The target is the crossover junction endodeoxyribonuclease RuvC from unclassified Candidatus Omnitrophota.

Target sequence: MRIAGVDPGTIHAGVGIIDGSGREPKLIFSGTIHTTGNKLISVRLELIYTELKTVFERWKPDVVALENVFYNKNFQSAVRVGEARAAAMIAARACAISVVEYAPARVKQAVCGNGRASKEQVQYMVRHILNVRRPLDPDSADALAVALCHLNTRGRGVLQYAPTISAGRGIRSRVL

Starting minibinder sequence: MTEEEELERKIIRLEYDVLDEDGEVMAEVTVLMKPRDAPEFLRLVLALPGIRYRIFVEDLDDQ

Modelled complex:
């Protein structure tokens, strides 16, 4: 199973793709896109869309995972994030790929075991889980964290429901 | 470590600029991918107009 994560932004965006079919997740692709601030927003959104579509066409992930955005105090920032998210969603749909979303605290919990983890802790854990010792760009590391969150949710839900719960409820228990 | 295991720890870092008609940078893109995937991805990127690129071979283990 191939999972893409996206960390959307109009000035910079991150994308990461993992393979979750084996015992351990593996890095397939990571990328960072930095648009120039002096171009029209429509041009920057088109660049983001085009680059993401190229990546999705090449790697054909089964799903694209996005992080939900909490409401911002700054209206303009909220609008820009929403625009970048829309570009990513449209790129995924142009390639017939389903989109899923996760809350920021859910991503931190999945990757670090702590819903209040710092960005640095998340980025460190992404490298550890994927067995990558070189530095990763923060935006691509954040994108990979979202992909790892989706992988963790699917793997745990399947294992925990099949052997011990007759009603199919999402109650967490871990069996080693 | 075998040659195959060492190759599995190699990574391609591709850096490219997307240029406008005047040759000014519109976007800077950095990607990491496995060596076997680089030729095909680069062909896709170069199908777009206004691309300037650099390629590096690196290690997943480099600090």

All structures here are computed, and every effect on binding is a prediction drawn from them rather than a measurement.

The first trial makes the change D62A in the binder's C-terminal loop, where Asp62 forms a backbone hydrogen bond with target Arg134. The change is predicted to strengthen binding, and this design becomes the parent, the best so far and the basis for comparison. Ala62 keeps the bond, while binder Asp61 now packs against target Arg133. The carboxylate at position 62 appears unnecessary for a contact made through the main chain.

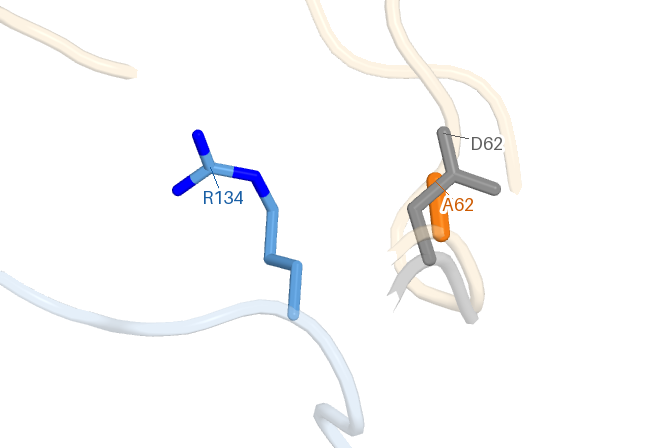
D62A beside target Arg134, with the old side chain in gray, the new one in orange and the target in blue. Each close-up shows one of several predicted models, with close polar atoms joined by dashes; the description keeps to bonds found in a majority of the models.

The next trial, Y16D, alters the binder's first strand, where Tyr16 lies against target Glu51 and hydrogen-bonds to it. Binding is predicted to weaken greatly. No reliable pose emerges, but aspartate probably fits poorly because it lacks the ring and hydroxyl donor and brings a negative charge toward a glutamate.

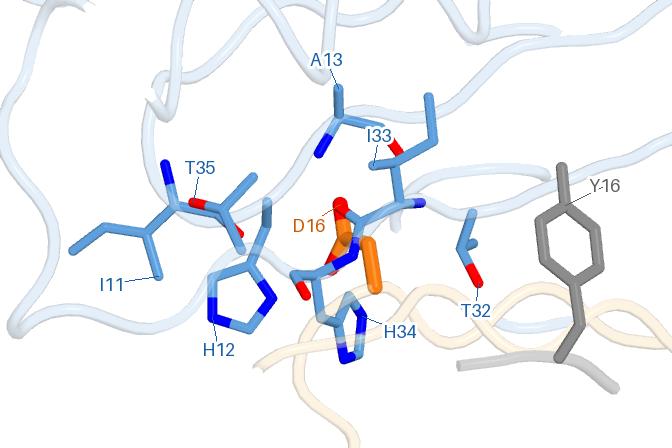
Y16D overlaid on the parent's pose, with target residues including Thr32, Ile33, His34 and Thr35.

In the binder's second helix, F41V replaces a phenylalanine that touches target Phe29, Thr54, Val55 and Arg58. This is expected to hurt severely. The binder cannot be placed with confidence, and the likely reason is that valine is too short to cover the largely nonpolar patch beneath the ring.

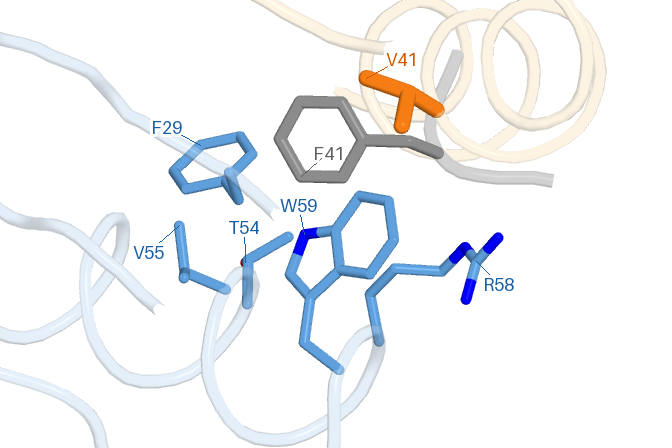
F41V with target Phe29, Thr54, Val55, Arg58 and Trp59.

The fourth trial combines L32Y with F41I. Binder Leu32, in the second strand, pairs its backbone with target Ser30 and rests against target Arg134, while binder Phe41 covers the patch just described. The pair is predicted to weaken binding sharply and yields no dependable pose. Isoleucine may share valine's shortcomings, being branched and nonaromatic, but this trial alone cannot separate the changes.

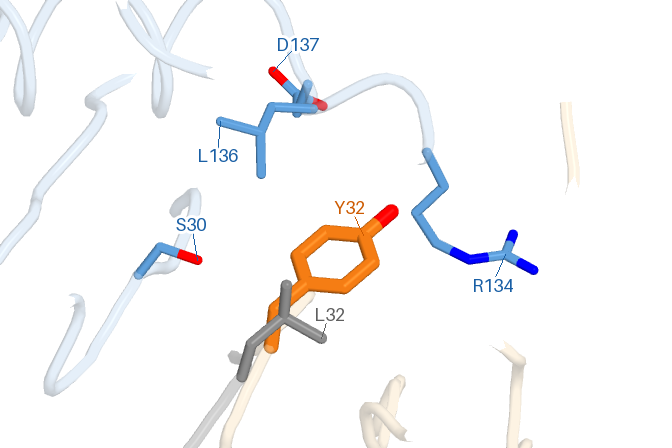
L32Y from the paired changes, with target Ser30, Arg134, Leu136 and Asp137.

L32Y is then tried alone, replacing the same leucine beside target Ser30 and Arg134. It is expected to help and joins D62A in the parent. Tyr32 keeps both contacts. Elsewhere, binder Met33 reaches target Phe29, binder Asp37 trades packing against target Arg58 for a backbone hydrogen bond, and binder Arg9 loses its bond to target Asn131. Binder Arg13 also no longer lies near the like-charged target Arg134. The benefit may come from these small adjustments, and the result points to F41I as the liability in the previous pair.

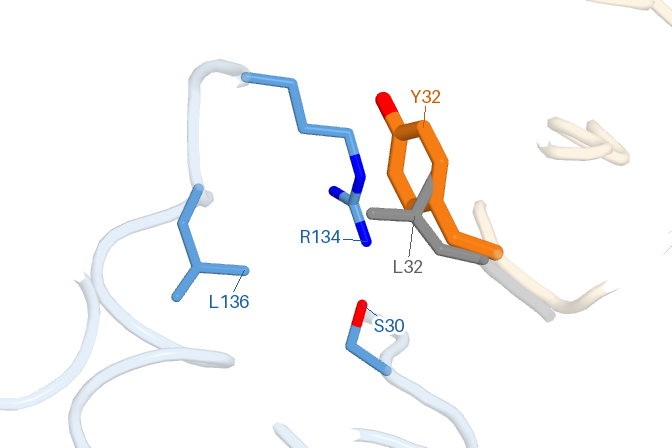
L32Y with target Ser30, Arg134 and Leu136.

Y16N puts a neutral amide in place of the tyrosine that packs with and bonds to target Glu51. It is predicted to weaken binding substantially, again without a trustworthy pose. Since asparagine is uncharged, repulsion cannot account for both results at this position, and the tyrosine's reach and ring surface probably matter.

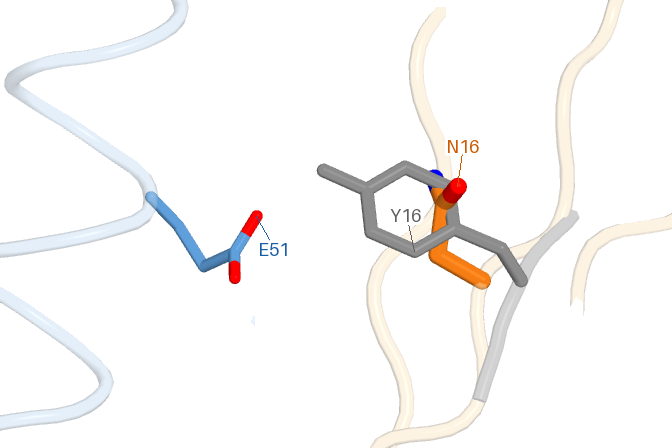
Y16N overlaid on the parent's pose, with target Glu51.

Back in the C-terminal loop, L60M changes a leucine that only grazes target Arg134. Predicted binding stays about the same, and the parent keeps Leu60. Methionine merely brushes target Arg133 and Arg134, so neither side chain seems to contribute much.

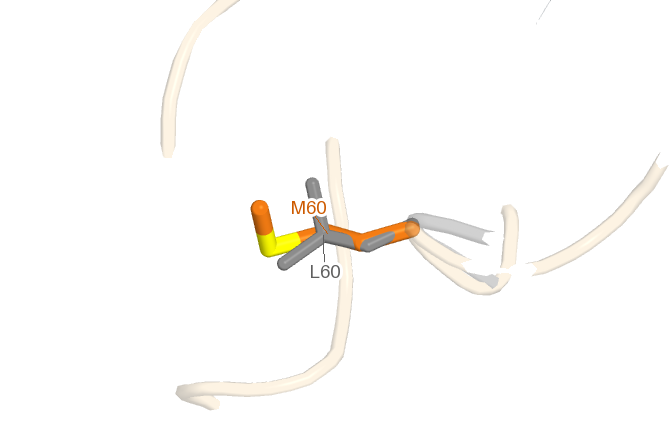
L60M, with no target residue near enough to be drawn.

L44V shortens a residue of the second helix that leans on target Arg58. The change is expected to hurt. Val44 makes only glancing contact with target Thr54, and binder Asp37 loses its backbone hydrogen bond to Arg58. Valine seems to give up the arginine without offering another interaction in return.

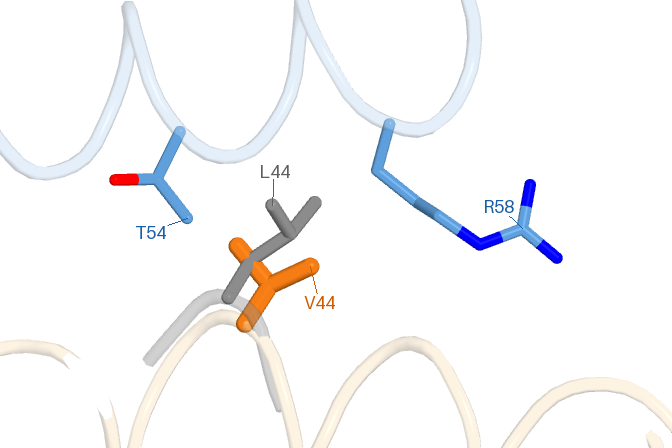
L44V with target Thr54 and Arg58.

The ninth trial pairs Y32H with E40Y. Binder Tyr32 contacts target Ser30 and Arg134, and binder Glu40, in the second helix, lies along target Arg58 and forms a salt bridge with it. Together the changes are predicted to weaken binding greatly. With no credible pose to inspect, the cause could be the smaller ring at 32, the replacement of an acid by a bulky ring at 40, or both.

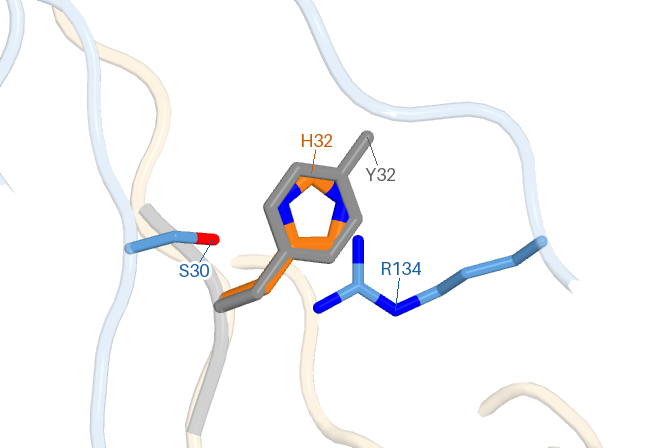
Y32H overlaid on the parent's pose, with target Ser30 and Arg134.

D20G and V25A both fall in the loop joining the binder's first two strands. Asp20 forms a salt bridge with target Lys39, and Val25 makes a backbone hydrogen bond to target Thr36. The combination is expected to hurt badly. Gly20 has no lasting contact and Ala25 scarcely reaches Thr36, although binder Ala27 gains packing with target Leu47. The lost polar contacts and a more flexible loop are plausible causes, with neither change isolated.

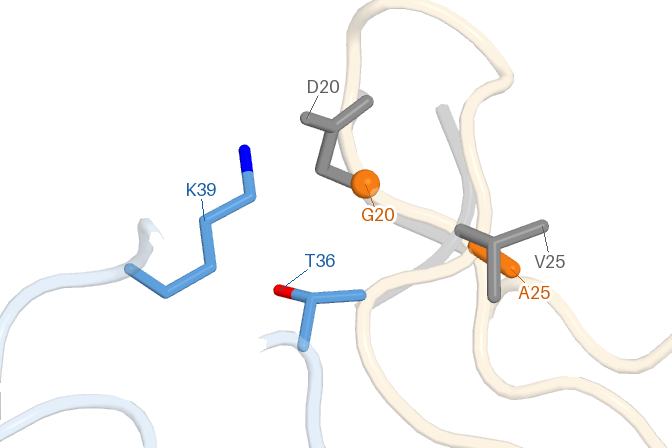
D20G and V25A with target Thr36 and Lys39.

E40Y and L44N together replace two helix residues that touch target Arg58, one of them also through a salt bridge. They are predicted to weaken binding by a wide margin. Tyr40 still meets Arg58, without charge pairing, while Asn44 holds no consistent contact. Binder Phe41 loses its packing with target Val55 and Arg58, and binder Asp37 exchanges its backbone bond to Arg58 for packing. The pair appears to loosen the seating of the whole helix.

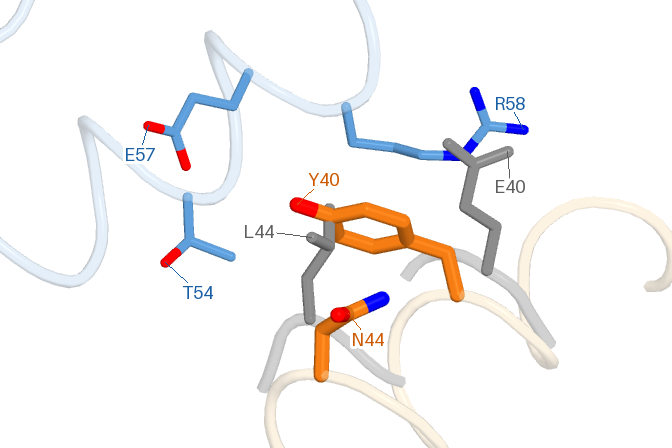
E40Y and L44N with target Thr54, Glu57 and Arg58.

The twelfth trial introduces V18H and V31T. Binder Val18, in the first strand, touches target Leu47, and binder Val31, in the second, touches target Phe29 and Gly31. The pair is predicted to strengthen binding, and both changes pass into the parent. His18 retains Leu47 and adds packing and a hydrogen bond with target Glu51. Thr31 retains only Phe29, and binder Glu40 loses its salt bridge to target Arg58. Another donor for Glu51 is chemically attractive, but either change could be responsible.

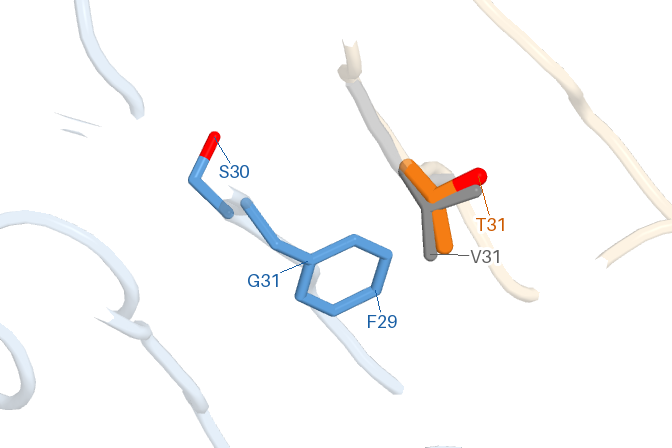
V31T with target Phe29, Ser30 and Gly31.

L44F and L48D replace the helix leucine that meets target Arg58 and a loop leucine that rests on target Thr50. This pair is expected to hurt. Phe44 spreads across target Thr54, Glu57 and Arg58, but Asp48 makes no stable contact. Binder His18 loses its packing with target Glu51, and binder Asp37 its backbone bond to Arg58. New contacts, including salt bridges from binder Glu40 and Glu58 to target Arg58 and Arg134 respectively, apparently do not compensate. Losing the nonpolar contact at 48 may contribute, though the two effects cannot be separated.

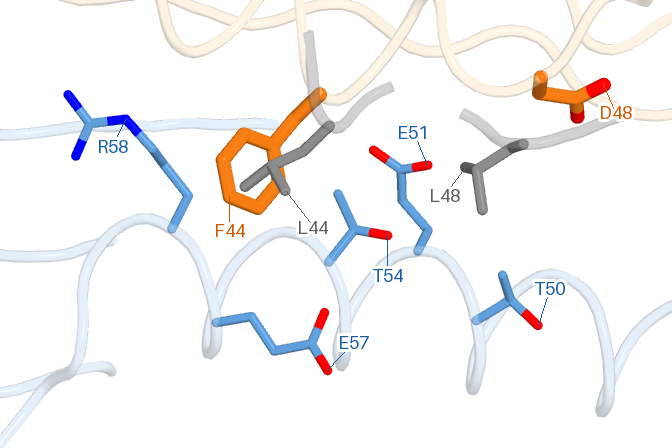
L44F and L48D with target Thr50, Glu51, Thr54, Glu57 and Arg58.

A62E returns an acid to the C-terminal loop, where Ala62 now only skims target Arg134 and Pro135. It is expected to make little difference, and alanine stays. Glu62 finds no persistent partner, suggesting that a nearby arginine does not ensure a salt bridge at the end of a chain.

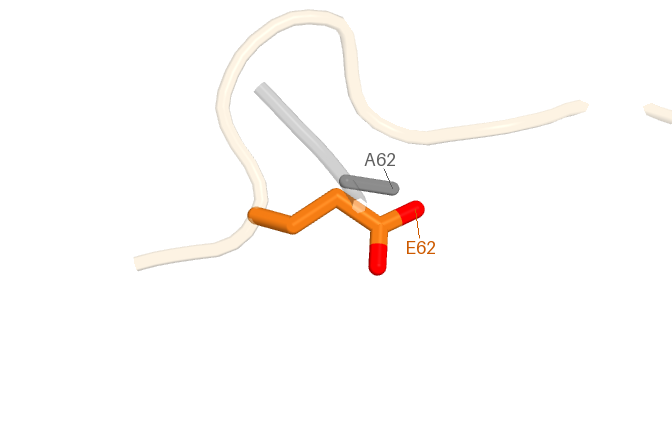
A62E, with no target residue near enough to be drawn.

T31V restores the original valine in place of the threonine touching target Phe29, leaving binder His18 intact. The reversal is predicted to weaken binding, so Thr31 remains. Val31 touches target Phe29 and Gly31, and binder Glu40 recovers its salt bridge with target Arg58. Threonine therefore contributes in its own right when His18 is present, although the contacts do not explain why.

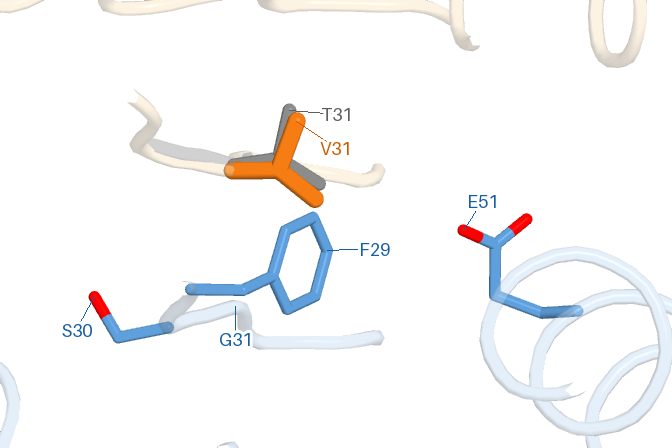
T31V with target Phe29, Ser30, Gly31 and Glu51.

L44D places an acid where the leucine lies against target Arg58. Binding is predicted to be essentially unchanged, and the parent retains Leu44. Asp44 forms a salt bridge with Arg58, as does binder Glu40, while binder Asp37 loses both its salt bridge and its backbone bond to that residue. Charge pairing seems able to stand in for packing here, with the arginine changing partners for no net gain.

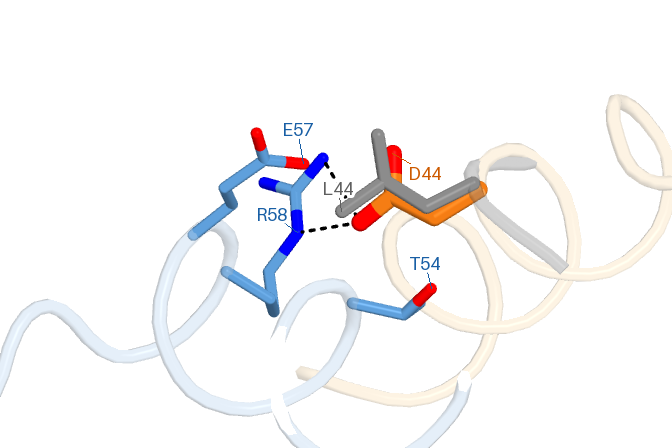
L44D with target Thr54, Glu57 and Arg58.

F41Y adds a hydroxyl to the ring that, in this parent, contacts target Phe29, Val55, Arg58 and Trp59. It is expected neither to help nor to hurt, and Phe41 stays. Tyr41 covers much the same patch, exchanging Trp59 for target Thr54. Set beside valine and isoleucine, it suggests that a large aromatic ring is the important feature.

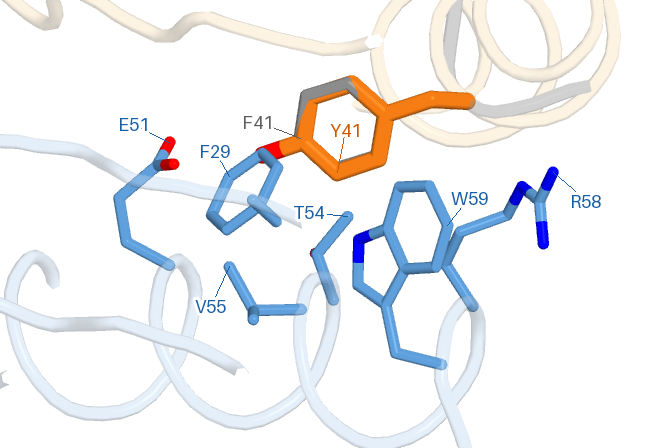
F41Y with target Phe29, Glu51, Thr54, Val55, Arg58 and Trp59.

E28F changes a residue of the second strand whose backbone pairs with that of target His34. Predicted binding holds about level, and the change is not kept. Phe28 makes the same hydrogen bond and adds no contact, so this position probably acts through its main chain.

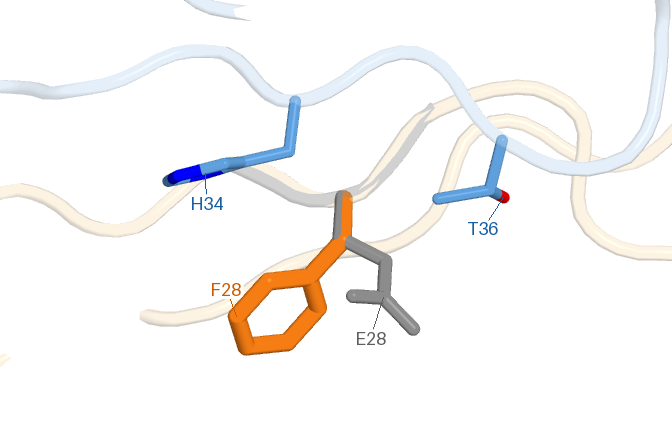
E28F with target His34 and Thr36.

The best design is the one from the twelfth trial, carrying V18H, V31T, L32Y and D62A. Together these changes are predicted to strengthen binding greatly over the starting design, and the modelled interface is a confident one.

Final sequence: MTEEEELERKIIRLEYDHLDEDGEVMAEVTTYMKPRDAPEFLRLVLALPGIRYRIFVEDLDAQ

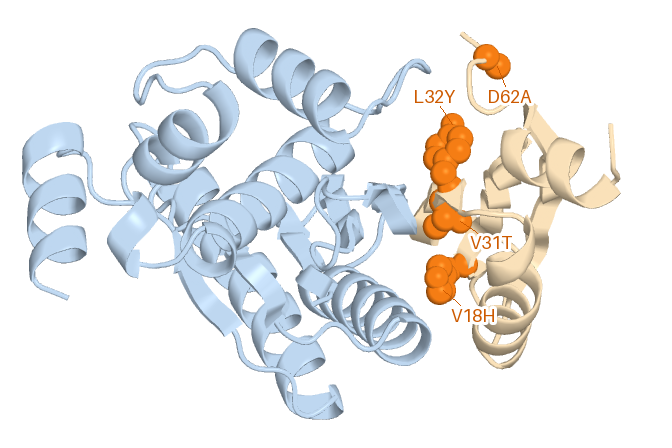
The final complex, with the target in pale blue, the binder in pale orange and the side chains changed by V18H, V31T, L32Y and D62A as orange spheres.

For this target, the predictions favor a binder that lays a strand alongside the target's own, with the backbones of binder positions 26, 28, 30 and 32 bonding to target Thr36, His34, Thr32 and Ser30. On that binder strand, they prefer threonine to valine at 31 and tyrosine to leucine at 32. On the neighboring strand, they favor side chains that can both pack against and hydrogen-bond to target Glu51, namely Tyr16 and possibly His18, whose separate contribution is not established. The binder's second helix does best with an aromatic ring at 41 over target Phe29 and Val55, and with target Arg58 surrounded by binder Asp37, Glu40 and either leucine or aspartate at 44.

The predictions argue against short polar residues at binder position 16, branched aliphatic residues at 41 and valine at 44. They also support keeping binder Asp20, Val25, Glu40 and Leu48, although that evidence comes only from paired changes. Position 28 and the C-terminal loop are more tolerant, and apart from alanine at 62, the replacements tried there bring no predicted gain.